Interviewer: The target is a response regulator from Acetobacteraceae, possibly just one domain of it: MLNGKRILVVEDEFVVSMMLEDVLTDAGAMVLGPAVSVRDALGLLDVAMLDGGVSAAVLDLRLGRENGIVVADALRKCGVPYVFTTGLGEFAELEQHEDAPVLAKPYSLRGLMQTLEKLLLDGNRFVMSPDDARQTKVPETH

The starting binder is a nanobody, numbered sequentially along its chain: EVQLVESGGGLVQAGGSLRLSCVASGITLSDPQSAWYRQPPGNERDWVATILDEKTYYADSVKGRFTVSRDNAKNTLYLQMNSLEPEDTATYYCWDGDYEIWGQGTLVTVSS

Where do they meet?

Designer: At a site where the target's helices supply Val15, Met18, Met19, Asp22, Val23, Asp26, Leu109 and Arg110, and its loops supply Leu88, Pro106, Tyr107 and Ser108. Each step makes a swap in the template, meaning the best nanobody so far. All structures and outcomes here are computed rather than measured, so real binding may differ.

Interviewer: Is predicted binding better with isoleucine in place of Gly97, in CDR3, or not?

Designer: Not. It's far worse. Gly97 only grazes the target's Ser108, and with isoleucine the model finds no reliable way to dock the nanobody. There may be no room for a branched side chain.

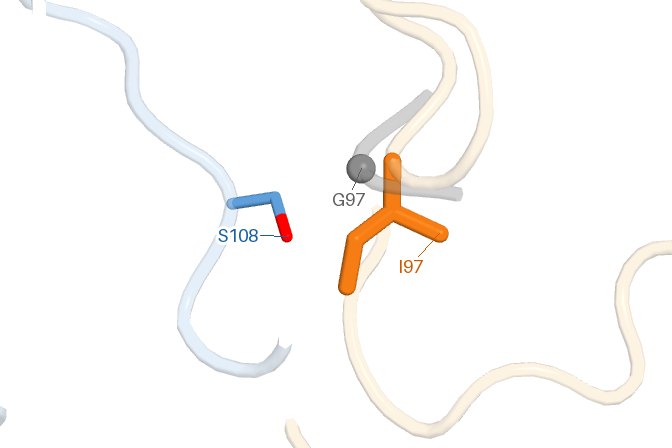
Isoleucine in place of Gly97 near the target's Ser108, with the old residue gray, the new one orange and the target's residues blue. In every panel, a dashed line is a polar contact in that particular model; the description keeps to bonds found in a majority of the models.

Interviewer: Is it correct to say that phenylalanine in place of Tyr57, in CDR2, outperforms the template?

Designer: Incorrect; it's predicted to underperform. Tyr57 rests against the target's Met19 and hydrogen-bonds to its Asp22. Phenylalanine keeps the packing but lacks the hydroxyl for that bond. The binder's Lys55 settles against Asp22, apparently without making up the loss.

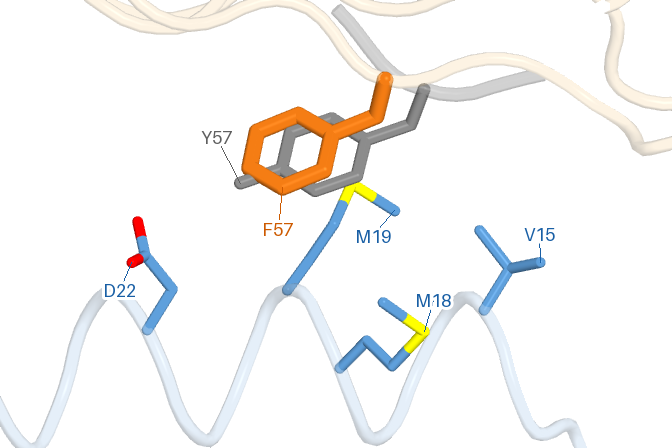
Phenylalanine in place of Tyr57, by the target's Met19 and Asp22.

Interviewer: If serine were put in place of Tyr57, would binding suffer?

Designer: Yes, predicted binding suffers badly. The model no longer settles on a complex. Serine has a hydroxyl, but is probably too short to reach the target's Asp22 or cover its Met19 as tyrosine does.

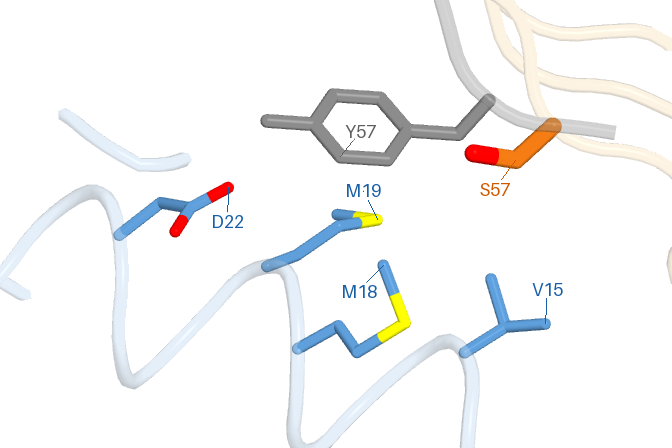
Serine in place of Tyr57, by the target's Met19 and Asp22.

Interviewer: Assuming a variant with leucine in place of Pro32, in CDR1, were built, would it beat the template?

Designer: Probably not; it's expected to fall short. Pro32 just brushes the target's Arg110, and leucine makes no lasting contact. The loop may give up proline's rigidity for nothing in return.

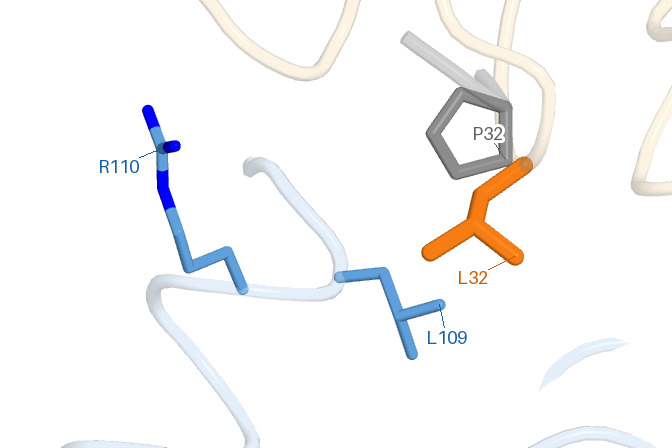
Leucine in place of Pro32, near the target's Leu109 and Arg110.

Interviewer: Does threonine in place of Gly97 hurt binding?

Designer: Yes, severely, in the prediction. Where glycine sits lightly against the target's Ser108, threonine leaves the docking uncertain. It's smaller and more polar than isoleucine, so the trouble seems to go beyond greasiness.

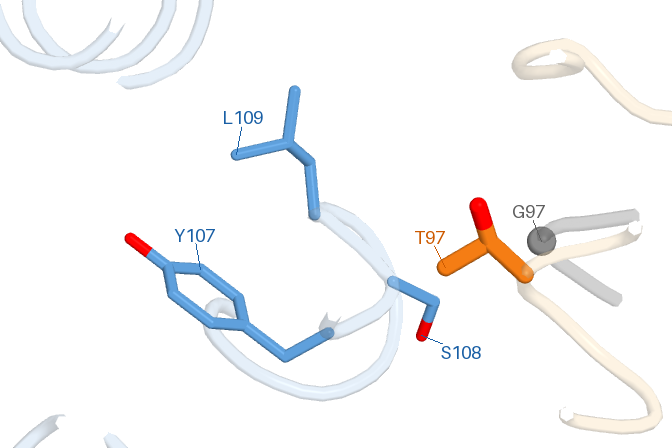
Threonine in place of Gly97, laid onto the template's pose beside the target's Tyr107, Ser108 and Leu109.

Interviewer: Does alanine in place of Ser34, in CDR1, compromise binding relative to the template?

Designer: No, it's predicted to be about even. Neither residue holds a contact with the target. Elsewhere, the binder's Lys55 moves its salt bridge from the target's Asp22 to Asp26, and the binder's Glu100 loses a hydrogen bond to the target's Ser108. With no overall gain, serine stays.

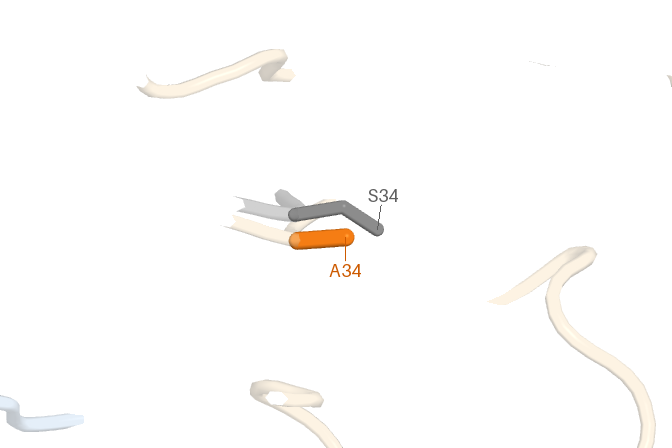
Alanine in place of Ser34, with no target residue close enough to draw.

Interviewer: Is binding better with serine in place of Trp95, in CDR3?

Designer: No, it's predicted to be much worse. Trp95 lies against the target's Pro106 and Tyr107, and serine yields no dependable complex. Aromatic faces pack well on proline rings, and serine presumably leaves that patch uncovered.

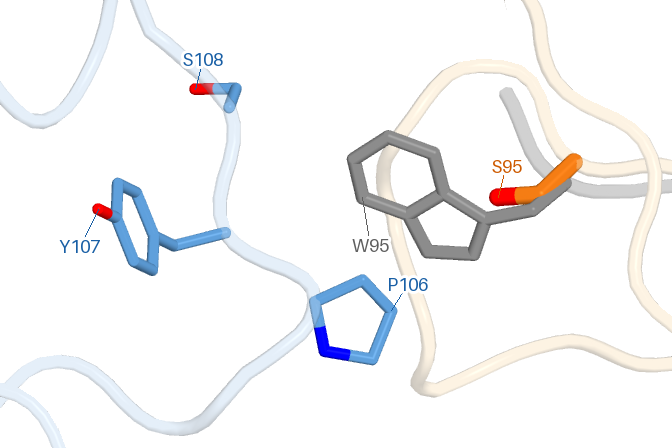
Serine in place of Trp95, laid onto the template's pose by the target's Pro106 and Tyr107.

Interviewer: Would it be correct to say that histidine in place of Trp95 outperforms the template?

Designer: Incorrect; the model puts it far behind. Again it can't place the nanobody with confidence. Histidine is aromatic, but its smaller, more polar ring seems a poor substitute against the target's Pro106 and Tyr107.

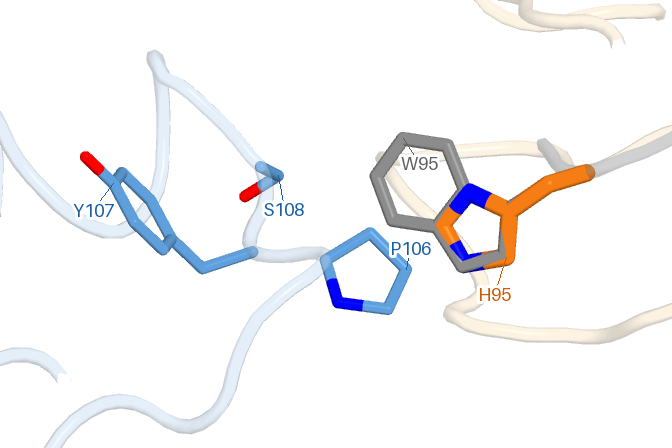
Histidine in place of Trp95, laid onto the template's pose by the target's Pro106 and Tyr107.

Interviewer: With arginine in place of Lys55, in CDR2, would binding suffer?

Designer: No, predicted binding actually improves. Lysine forms a salt bridge with the target's Asp22. Arginine packs against Asp22 and pairs with both it and Asp26, probably because its long, broad, charged head can span neighboring acids on the helix. This variant becomes the template.

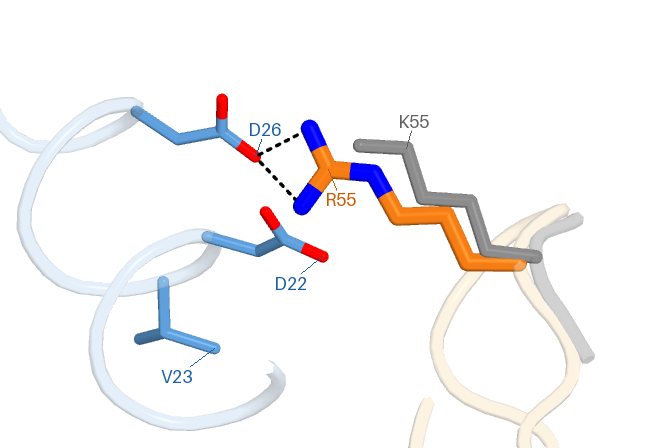
Arginine in place of Lys55, facing the target's Asp22, Val23 and Asp26.

Interviewer: Would a variant with proline in place of Asp98, in CDR3, beat this template?

Designer: Probably not; the model ranks it lower. Here Asp98 holds the target's Arg110 through a salt bridge and a backbone hydrogen bond. Proline loses both and merely skims the target's Ser108. It has no charge to offer, and it may reshape the loop.

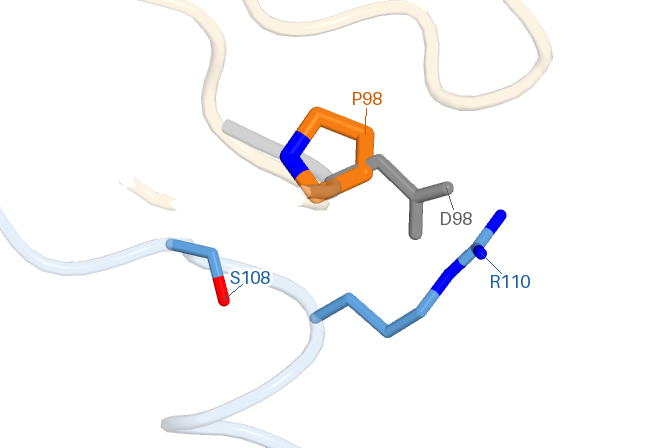
Proline in place of Asp98, near the target's Ser108 and Arg110.

Interviewer: Does tyrosine in place of Arg55 hurt binding?

Designer: Yes, the predicted loss is large. Arginine's packing and salt bridges at the target's Asp22 and Asp26 give way to a faint touch on Asp26. A neutral ring seems ill suited to this acidic patch.

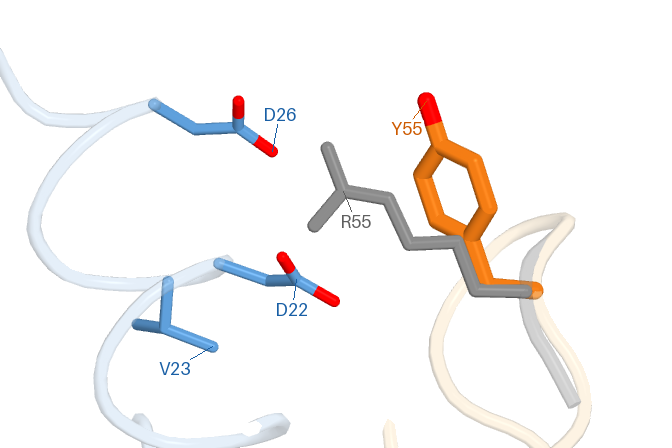
Tyrosine in place of Arg55, by the target's Asp22 and Asp26.

Interviewer: Does isoleucine in place of Arg55 compromise binding?

Designer: Yes, the model says it does, though less than tyrosine. Short and uncharged, isoleucine keeps no steady hold on the target, so the pairing with Asp22 and Asp26 disappears. Both swaps suggest that positive charge matters, but the contacts don't explain why tyrosine costs more.

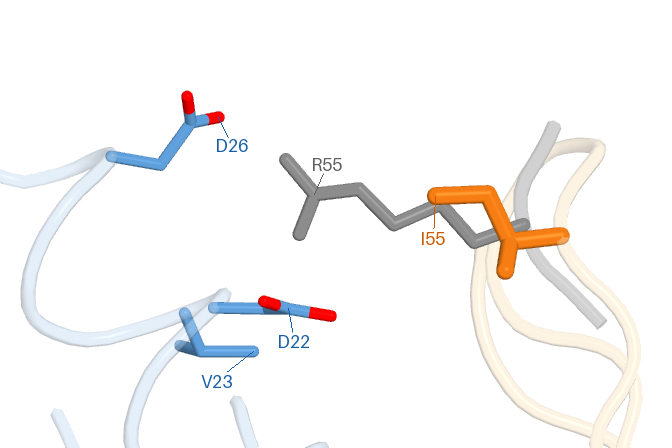
Isoleucine in place of Arg55, by the target's Asp22 and Asp26.

Interviewer: Is predicted binding better with tyrosine in place of Asp98, or not?

Designer: Not. It's worse. The backbone hydrogen bond to the target's Arg110 survives, but the salt bridge goes. The binder's Trp95 gains packing on the target's Ser108, while the binder's Glu100 loses its bond to that serine's backbone. Proline also removes the negative charge, which points to a shared cause.

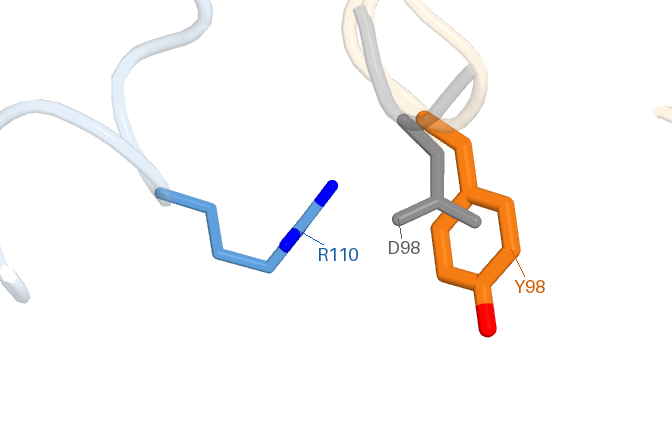
Tyrosine in place of Asp98, beside the target's Arg110.

Interviewer: Is it correct that arginine in place of Thr50, in CDR2, outperforms the template?

Designer: Incorrect; it's predicted to underperform by a wide margin. Thr50 sits against the target's Met19, and arginine leaves no convincing docked arrangement. A long, charged side chain probably crowds this hydrophobic spot.

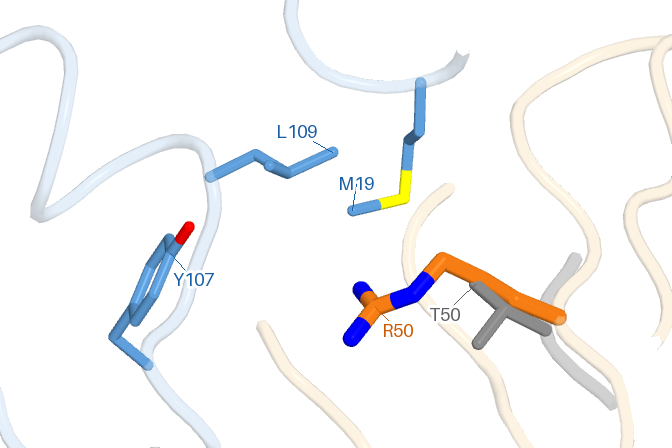
Arginine in place of Thr50, near the target's Met19, Tyr107 and Leu109.

Interviewer: If tyrosine stood in place of Trp95, would binding suffer?

Designer: Yes, heavily, according to the model. The docking becomes uncertain, as with serine and histidine. Even a large aromatic falls short, so the target's Pro106 and Tyr107 appear to need the breadth and shape of tryptophan's fused rings.

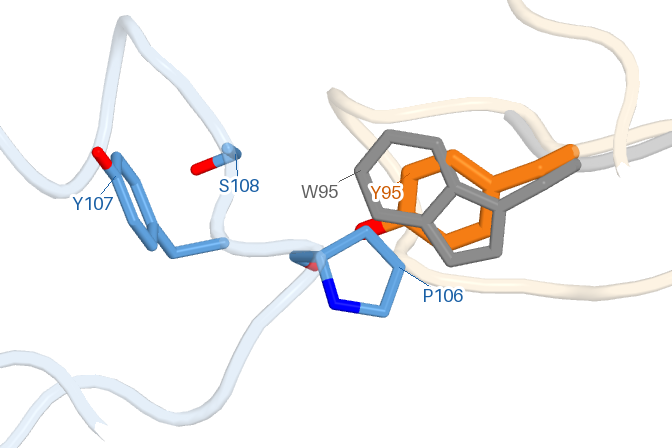
Tyrosine in place of Trp95, by the target's Pro106, Tyr107 and Ser108.

Interviewer: Assuming phenylalanine were built in place of Pro32, would that beat the template?

Designer: Most likely, yes; the prediction improves. In this template Pro32 has no stable contact, whereas phenylalanine packs against the target's Leu109 and Arg110. The binder's Leu52 also gains packing on the target's Met19, and the binder's Gly97 a backbone hydrogen bond to the target's Ser108. A flat ring may reach a surface that leucine misses, though leucine was judged on the earlier template. Phe32 joins Arg55 in the new template.

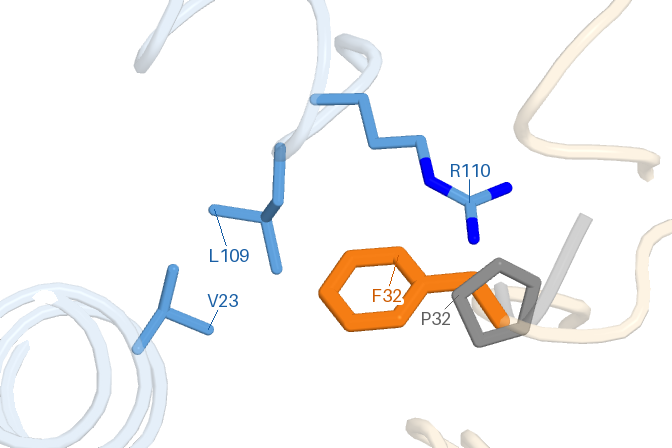
Phenylalanine in place of Pro32, near the target's Val23, Leu109 and Arg110.

Interviewer: Does tryptophan in place of Tyr57 hurt binding?

Designer: Yes, predicted binding drops sharply. Tyr57 now covers the target's Val15, Met18 and Met19 and hydrogen-bonds to Asp22. Tryptophan keeps only Val15 and Met19, and the binder's Leu52 loses its packing on the target's Met19 and Val23. The extra bulk seems to disturb the neighboring fit.

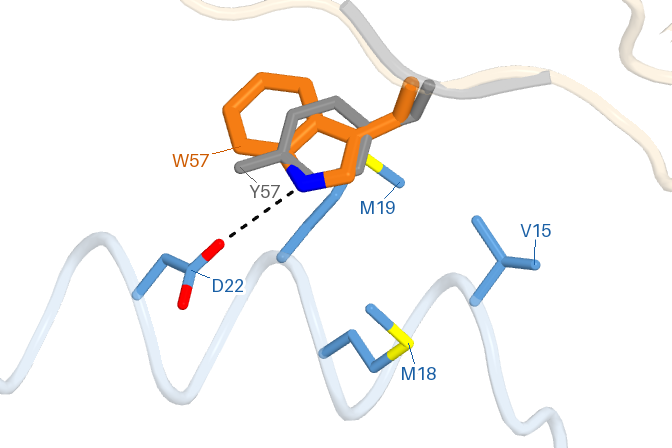
Tryptophan in place of Tyr57, by the target's Val15, Met18, Met19 and Asp22.

Interviewer: Does leucine in place of Gly97 compromise binding relative to the template?

Designer: Yes, the model expects a large loss. Glycine's backbone now hydrogen-bonds to the target's Ser108, and leucine gives no trustworthy complex. As with isoleucine and threonine, the likely cause is lack of space, or a backbone shape that only glycine adopts easily.

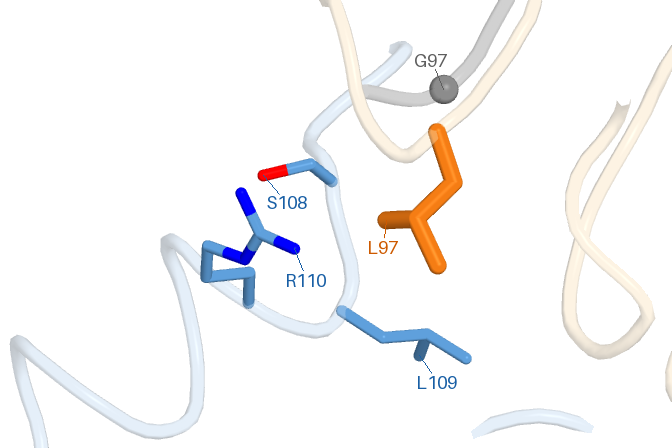
Leucine in place of Gly97, near the target's Ser108, Leu109 and Arg110.

Interviewer: Which design comes out best overall?

Designer: The one with phenylalanine in place of Pro32 and arginine in place of Lys55. It's predicted to bind far better than the start, with a confidently modelled interface: EVQLVESGGGLVQAGGSLRLSCVASGITLSDFQSAWYRQPPGNERDWVATILDERTYYADSVKGRFTVSRDNAKNTLYLQMNSLEPEDTATYYCWDGDYEIWGQGTLVTVSS

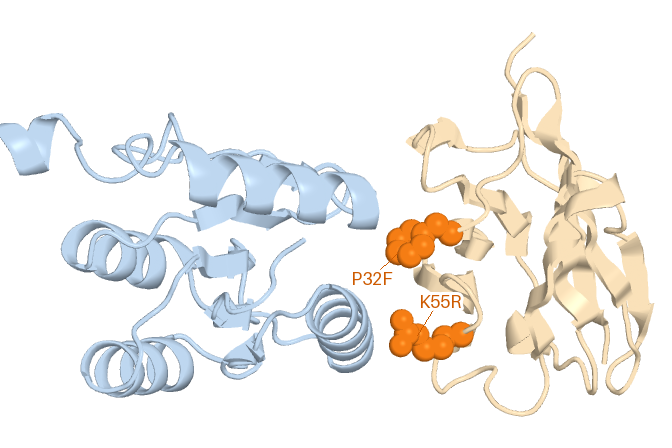
The whole final complex, with the target pale blue, the binder pale orange and the changed side chains, Phe32 and Arg55, as orange spheres.

Interviewer: So what does this target want from a binder?

Designer: The predictions favor close-fitting aromatics flanked by complementary charges. On the binder, that means Trp95 against the target's Pro106 and Tyr107, Phe32 against its Leu109 and Arg110, and Tyr57 over its Val15, Met18 and Met19, with the hydroxyl reaching Asp22. They favor Arg55 facing the target's acids, where in the final model it packs on Asp22 and forms a salt bridge with Asp26, and Asp98 opposite the target's Arg110.

The binder's Asp31, Gln33, Tyr37, Trp47, Leu52, Glu100 and Trp102 also make contacts, though no swap tests them. The predictions favor keeping Gly97 and the compact Thr50. They argue against added bulk at 97, a long charged residue at 50, losing the charge at 55 or 98, and treating aromatics as interchangeable at 57 or 95.